Interviewer: Which surface of the target does this minibinder cover?

Designer: A patch of helices, strands and connecting loops on an HTH hxlR-type domain-containing protein from Actinomycetes. Every structure and binding effect here is computed, not measured.

Interviewer: The target sequence is: MTVGVRAEDHPLTWAVRHIGDWWTLEMLHDAYDGLTHFEEFRDSRQWAPGVVANRLDTLVRTGLMAHMPSDSEPRHDAYVLTELGRSLRPVLLALAAWANGRLPAGRRSVVLVDAATGQEVDPVLVDRATGRRVDTAAHVFAAGPAASAAVRARYTTSAPGMNPPPE

The 86-residue starting binder is: MRNMYDVIHENVKRILREAGLDFEPAVDPPLSPRPNLAVVYVYDEKGMPEFLVYLYADGRVKAEYSLSKEVVRRIQEKHREYLASQ

Predicted complex (target, then binder):
Amino acid sequence: MTVGVRAEDHPLTWAVRHIGDWWTLEMLHDAYDGLTHFEEFRDSRQWAPGVVANRLDTLVRTGLMAHMPSDSEPRHDAYVLTELGRSLRPVLLALAAWANGRLPAGRRSVVLVDAATGQEVDPVLVDRATGRRVDTAAHVFAAGPAASAAVRARYTTSAPGMNPPPE
Amino acid sequence: MRNMYDVIHENVKRILREAGLDFEPAVDPPLSPRPNLAVVYVYDEKGMPEFLVYLYADGRVKAEYSLSKEVVRRIQEKHREYLASQ
Repeated sequence: MTVGVRAEDHPLTWAVRHIGDWWTLEMLHDAYDGLTHFEEFRDSRQWAPGVVANRLDTLVRTGLMAHMPSDSEPRHDAYVLTELGRSLRPVLLALAAWANGRLPAGRRSVVLVDAATGQEVDPVLVDRATGRRVDTAAHVFAAGPAASAAVRARYTTSAPGMNPPPE
Repeated sequence: MRNMYDVIHENVKRILREAGLDFEPAVDPPLSPRPNLAVVYVYDEKGMPEFLVYLYADGRVKAEYSLSKEVVRRIQEKHREYLASQ
């Protein structure tokens, strides 16, 4: 169990504790682009220096970035993605696609494209094992092994033919 | 034909192994394509950075953390060689 996560917490609650601030994904975008030093983050979005410092500290405290001495620029510290922070890349791509889906094609300022063809792509979530889309009626949340009694009561699957009824 | 990220991955992995650093690097493109072409990540078992290497379109290479200057220089030379062959 990680810090701040209880066994009965919904995974989205845990996710929102890490990425629920509006500015988090913007700073992660910059980190994916290779910005590492305080001045780079400050200058990228024209935020006040105290705001940038507080936000970088928050990303470090939540484990999405690490704050370390820079080997390449010894007079500066570096802020770099942890493995956890790096792992959010597919989530950012999905959110960008979702947001663009709210816009006519002519209003989209940044699009995800196939690098070889230039064709805009529309990413979807699939099950790694089967390759099937998971955003269908065949896929539901259910109580996991760590579920409390309250969570089990809330996430009981009861659709006919999907699970045997309890005795 | 291998893409650039596969070439970067194989070159970095070989250079690290020859330096006695048997790590599995991960290679990502940036979300915005300029000036950074790629970031190479190596993490410890806790998910904390062992080192990161940034490869740029102009042939520069920048490394953060625990890489010797010789390892960085070899990565630098290989990156420039690859770009010149394109």

The first trial changes binder Pro30, which rests against target Asp33, to Tyr. Could that tighten the hold?

Designer: No, the predicted hold is far looser. No reliable bound arrangement emerges, so I can only infer that proline's small, rigid ring shapes this loop in a way tyrosine cannot.

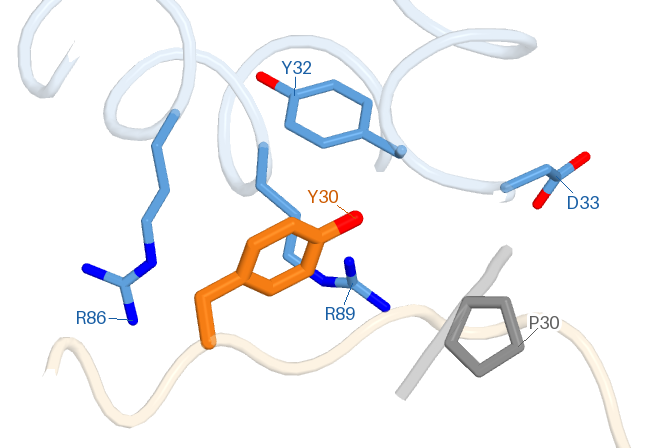
Pro30 to Tyr overlaid on the earlier pose, with the old side chain gray, the new one orange, and target Tyr32, Asp33, Arg86 and Arg89 blue. Each close-up shows one of several predicted models, with close polar atoms joined by dashes; the discussion ignores those that don't recur across predictions.

Interviewer: Binder loop residue Gly47 makes a backbone-to-backbone hydrogen bond with target Glu83. Is binding preserved with Gly47 to Asn?

Designer: No, predicted binding is reduced. Asparagine touches Glu83, but the hydrogen bond disappears. Glycine may permit a backbone shape that the bond needs.

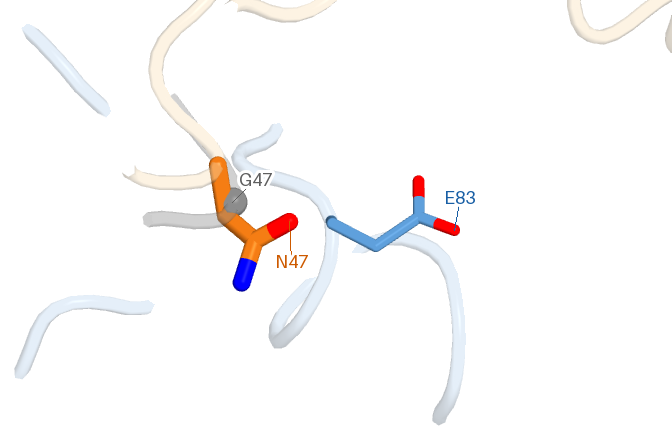
Gly47 to Asn beside target Glu83.

Interviewer: Binder loop residue Tyr65 lies against target Met68 and Val80, and its backbone bonds to Asp71. Does Tyr65 to Gly reduce the hold?

Designer: No, the modelled hold becomes firmer, and this becomes the working design. Glycine only grazes Met68 and Asp71, but binder Asp28, Met48 and Glu64 gain contact with target Arg89, Thr82 and Ala78, respectively. Removing the ring may let the binder settle better.

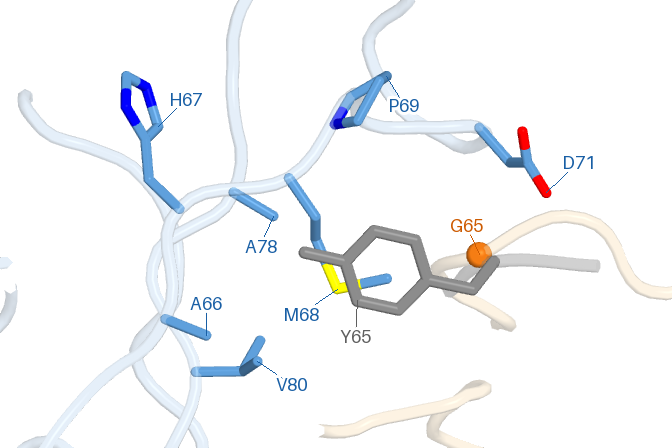
Tyr65 to Gly near target Met68, Asp71, Ala78 and Val80.

Interviewer: Tyr54, on the binder's third strand, sits against target Gly34 and Thr36. Is Tyr54 to Lys beneficial?

Designer: Yes, it is predicted to help, and it carries forward. Lysine hydrogen bonds to Thr36 and the Gly34 backbone, while binder Leu52 and Glu64 also reach Thr36. A flexible donor seems to suit this polar loop better than a ring.

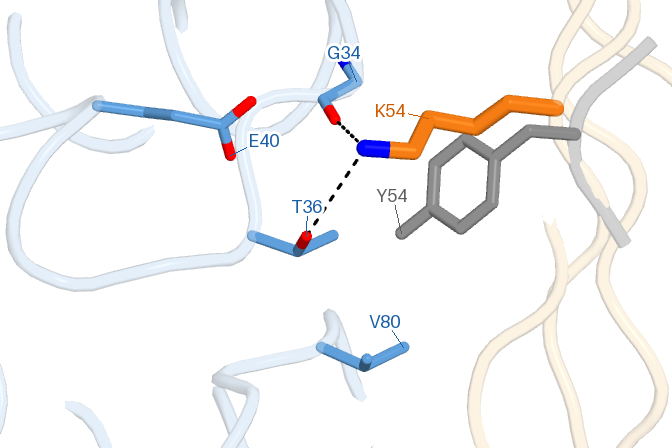
Tyr54 to Lys with target Gly34, Thr36, Glu40 and Val80.

Interviewer: Val39, on the binder's second strand, just brushes target Tyr32 and Gly34. Would Val39 to Leu outcompete the working design?

Designer: Plausibly not; they are evenly matched in the predictions, so valine stays. The longer leucine reaches Gly34, but losses elsewhere, including binder Tyr43's bond to target Thr82, may offset that.

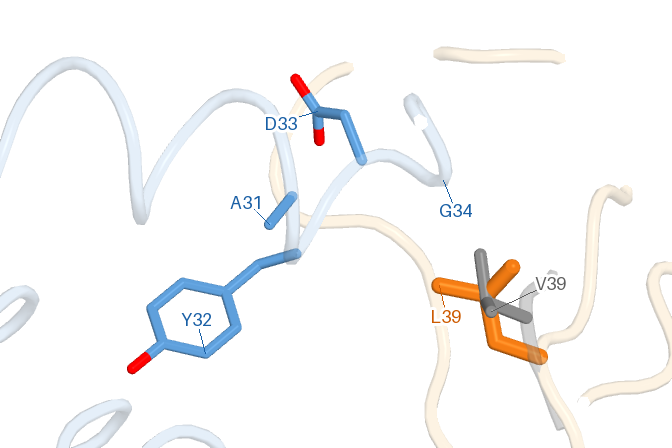
Val39 to Leu beside target Ala31, Tyr32, Asp33 and Gly34.

Interviewer: Next come Met1 to Val, Pro29 to Tyr and Tyr41 to Phe. Binder Met1 has no lasting contact, Pro29's backbone bonds to target Arg89, and Tyr41 meets target Val80, Leu81 and Arg86. Is binding increased, decreased or unchanged?

Designer: Decreased, by prediction. Val1 stays clear and Tyr29 keeps the backbone bond, but Phe41 loses Arg86. The missing hydroxyl or a less rigid loop could be responsible; this trial cannot separate them.

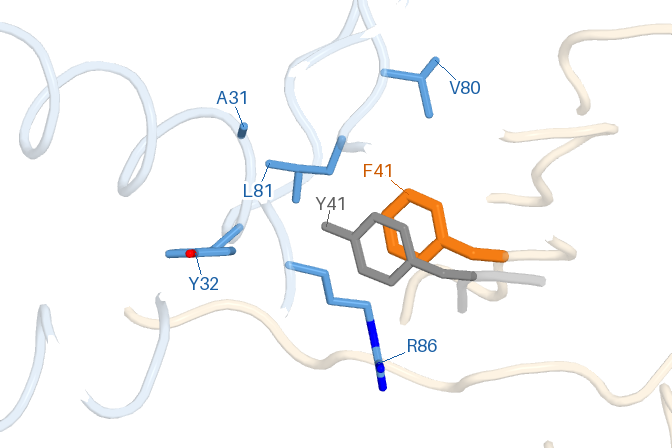
Tyr41 to Phe near target Val80, Leu81 and Arg86.

Interviewer: Glu50, on the binder's third strand, hardly reaches target Met68. Could Glu50 to Leu give a tighter hold?

Designer: No, the computed hold stays similar, and Glu50 remains. Leucine is just as peripheral, so its hydrophobic surface probably finds little to cover.

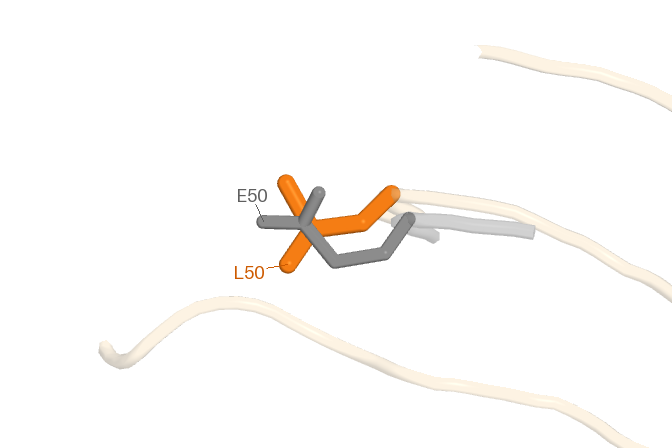
Glu50 to Leu, with no target residue close enough to draw.

Interviewer: Binder Asp28 forms salt bridges with target Arg86 and Arg89, and Val39 skims target Tyr32 and Gly34. Binder Tyr43 bonds to the backbone of target Leu81 and Thr82, lying against Thr82, Glu83 and Arg86. Is binding preserved with Asp28 to Lys, Val39 to Trp and Tyr43 to Lys?

Designer: No, predicted binding falls sharply, with no dependable placement. Positive charges facing arginines, a bulky tryptophan and the lost tyrosine ring are all possible causes.

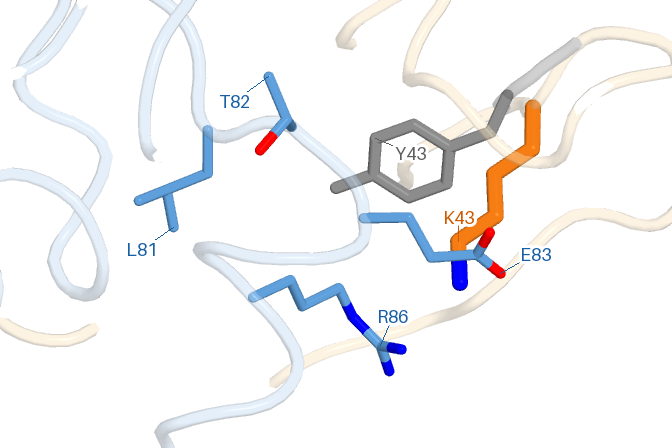
Tyr43 to Lys overlaid on the earlier pose, with target Leu81, Thr82, Glu83 and Arg86.

Interviewer: Now take Asp28 to Ser, Arg34 to Ala and Glu64 to Phe. Binder Asp28 pairs with those arginines, and Arg34 with target Asp30 and Asp33. Glu64, on the fourth strand, hydrogen bonds to target Thr36, His37 and Ser70. Is the hold reduced?

Designer: Yes, the expected hold is reduced. Ser28 and Ala34 make only glancing contact, and Phe64 lies against target His37, Met68, Ser70 and Ala78. That packing apparently cannot replace the combined polar interactions.

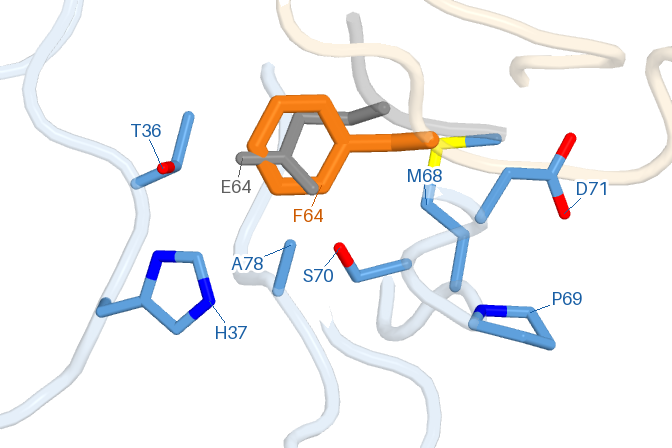
Glu64 to Phe among target Thr36, His37, Met68, Ser70 and Ala78.

Interviewer: Binder loop residue Pro49 nestles against target Ala66, Met68, Val80 and Thr82. Can Pro49 to Met be regarded as beneficial?

Designer: No, it is predicted to be strongly detrimental. Methionine keeps only Met68 and Val80, and binder Tyr41 loses Val80. This largely nonpolar patch seems to need proline's compact shape and fixed backbone as well as hydrophobicity.

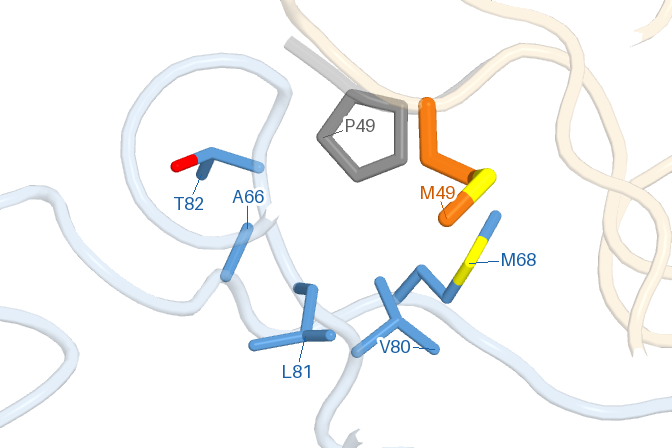
Pro49 to Met with target Ala66, Met68, Val80 and Thr82.

Interviewer: Ala63, on the binder's fourth strand, bonds through its backbone to target Ser72. Would Ala63 to Gln outcompete the working design?

Designer: Probably not; they look level in the predictions, and alanine stays. Glutamine makes no persistent contact, suggesting that the Ser72 bond contributes little.

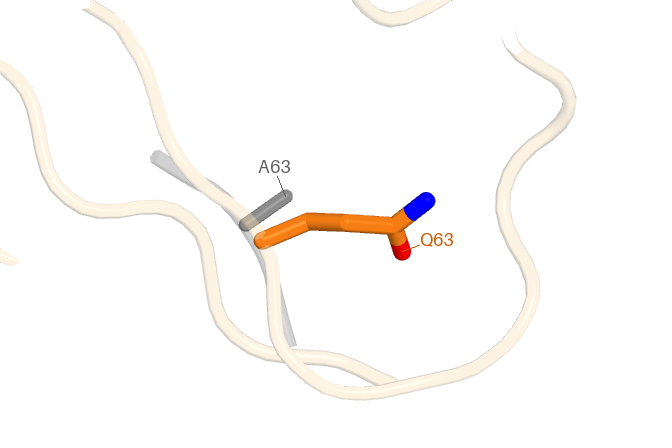
Ala63 to Gln, with no target residue near enough to show.

Interviewer: Consider Asp28 to Ser, Arg34 to Ala and Glu64 to Ala, again replacing the binder's salt-bridging residues and its link to target Thr36, His37 and Ser70. How would you classify binding?

Designer: As decreased, in the prediction. Ser28 hydrogen bonds to target Arg89, while the alanines scarcely reach the target. Both large and small replacements at 64 accompany a loss, so the missing glutamate or the other shared changes could explain it.

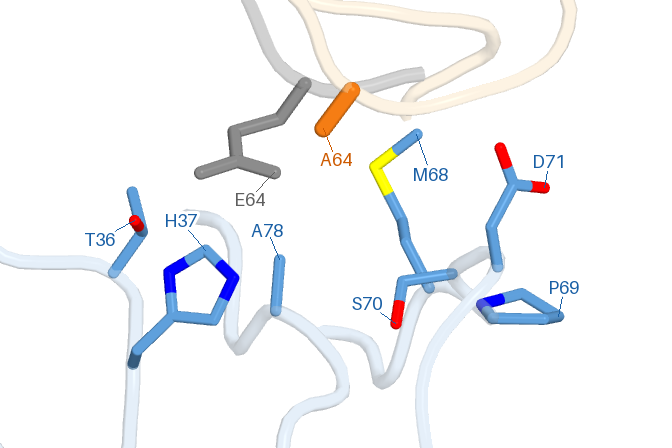
Glu64 to Ala near target Thr36, His37, Met68, Ser70 and Ala78.

Interviewer: Binder Pro29 bonds to target Arg89, Leu31 meets target His29, Tyr32 and Asp33, and Tyr43 grips the target around Thr82. Could Pro29 to Asp, Leu31 to Tyr and Tyr43 to Lys tighten the hold?

Designer: No, the predicted hold is far looser, with no trustworthy arrangement to inspect. Tyr43 to Lys again accompanies a large loss, but disturbing the loop could also account for it.

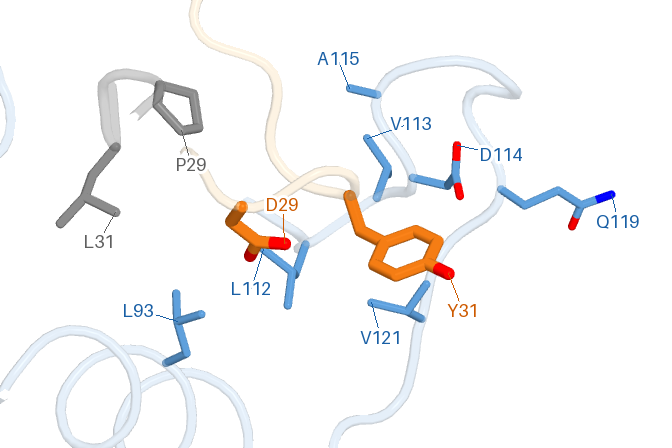
Leu31 to Tyr and Pro29 to Asp overlaid on the earlier pose, with target Leu93, Leu112, Val113 and Asp114.

Interviewer: Ala26, on the binder's first strand, lightly touches target Arg86. Is binding preserved with Ala26 to Gln?

Designer: Yes, predicted binding is essentially preserved, and alanine remains. Glutamine rests against Arg86, but that extra contact appears to add little.

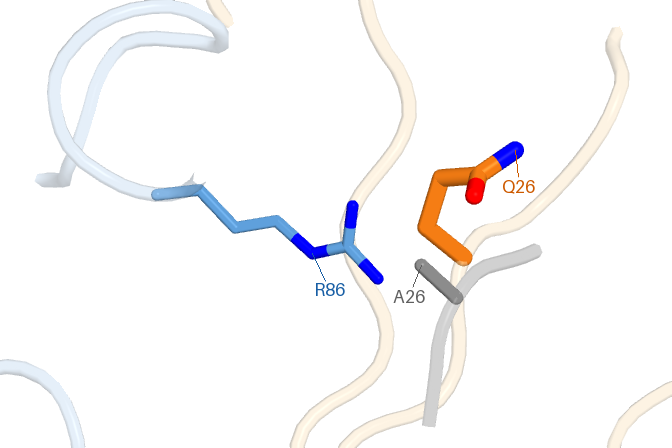
Ala26 to Gln beside target Arg86.

Interviewer: Binder Ser32 hydrogen bonds to target His29 and Asp33, Asp28 pairs with the target's arginines, and Val39 borders target Gly34. Do Asp28 to Ser, Ser32 to Leu and Val39 to Gln weaken the hold?

Designer: Yes, the modelled hold weakens. Ser28 bonds to target Arg86, Leu32 touches His29, and Gln39 bonds to the backbone of target Tyr32. Losing the salt bridges and Ser32's side-chain bonds probably outweighs these gains.

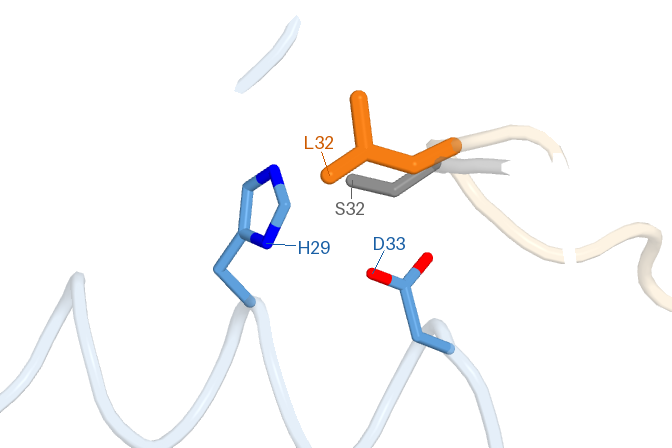
Ser32 to Leu with target His29 and Asp33.

Interviewer: Binder loop residue Phe23 has no stable target contact, Asn36 bonds to the backbone of target Asp33, and Val39 grazes target Tyr32 and Gly34. Are Phe23 to Lys, Asn36 to Pro and Val39 to Leu beneficial together?

Designer: Yes, predicted binding improves, and they all join the working design. Lys23 makes no steady contact, Pro36 skims Asp33 and Gly34, and Leu39 sits against Gly34. Leucine alone is neutral, and the contacts don't explain the gain. Proline might stiffen the loop, but no single change can take credit.

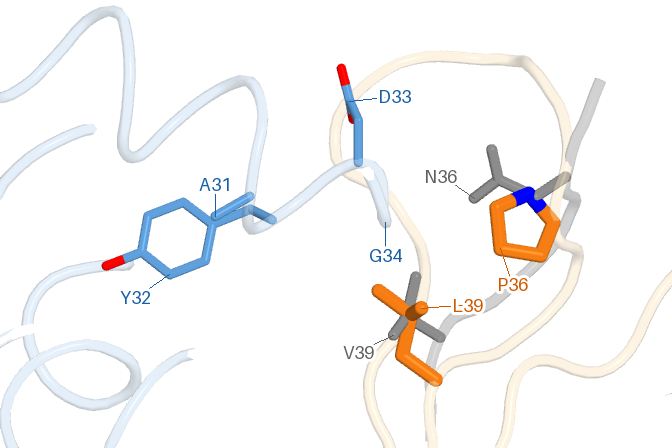
Val39 to Leu and Asn36 to Pro beside target Ala31, Tyr32, Asp33 and Gly34.

Interviewer: Binder Glu50 still only brushes target Met68. Would Glu50 to Ile outcompete this working design?

Designer: Plausibly not; their computed binding is similar, so Glu50 stays. Like leucine, isoleucine hardly reaches Met68 and probably buries little surface.

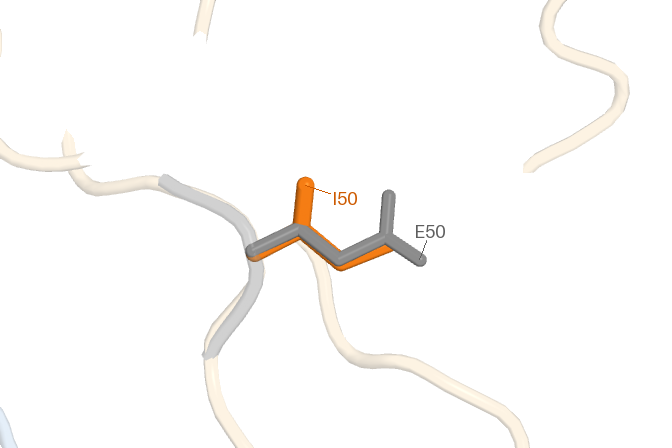
Glu50 to Ile, with no target residue within drawing distance.

Interviewer: Binder Ser32 bonds to target Asp33 through both backbone and side chain. Does Ser32 to Tyr leave binding increased, decreased or unchanged?

Designer: Predicted binding is decreased. Tyrosine keeps the backbone bond and leans on target His29, but loses the side-chain bond. Its hydroxyl probably sits too far out to replace serine's.

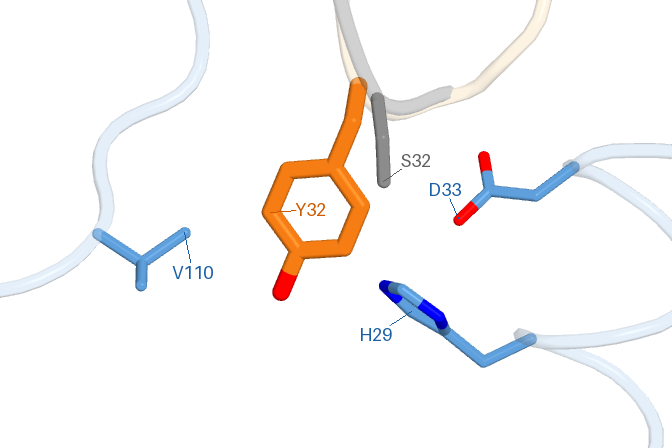
Ser32 to Tyr with target His29, Asp33 and Val110.

Interviewer: Which design ranks best overall?

Designer: The one carrying Phe23 to Lys, Asn36 to Pro, Val39 to Leu, Tyr54 to Lys and Tyr65 to Gly. Its predicted binding is far better than the start's, with a confidently modelled interface.

Its sequence is: MRNMYDVIHENVKRILREAGLDKEPAVDPPLSPRPPLALVYVYDEKGMPEFLVKLYADGRVKAEGSLSKEVVRRIQEKHREYLASQ

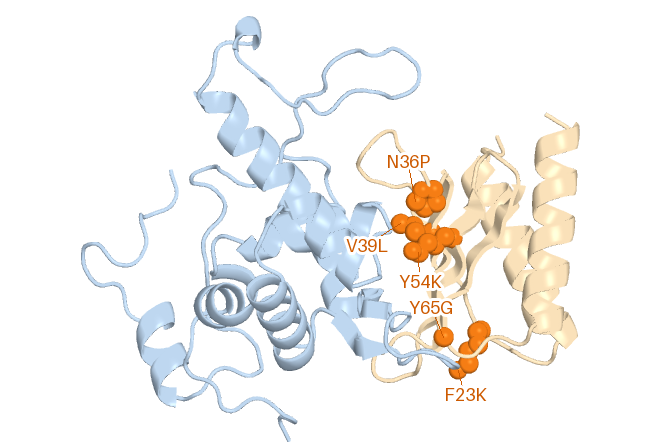
The whole final complex, with the target pale blue, the binder pale orange, and side chains that differ from the start as orange spheres.

Interviewer: What does this target want from a binder?

Designer: Around target Asp33, the predictions favor a loop with rigid Pro30, nonpolar Leu31 and small, hydrogen-bonding Ser32. They favor binder Gly47 against target Glu83, compact Pro49 on the patch around target Val80, a flexible donor such as Lys54 facing target Gly34 and Thr36, and glycine over tyrosine at binder position 65.

They also favor keeping the binder's acidic Asp28 near target Arg86, aromatic Tyr41 and Tyr43 around target Leu81, and Glu64 beside target Thr36 and His37. For these and Leu31, the evidence comes only from contacts and combined changes.

Binder positions 26, 50 and 63 look tolerant of the replacements tried. The predictions argue against large side chains at 30, 32 and 49, and against trading well-placed polar bonds for bulk.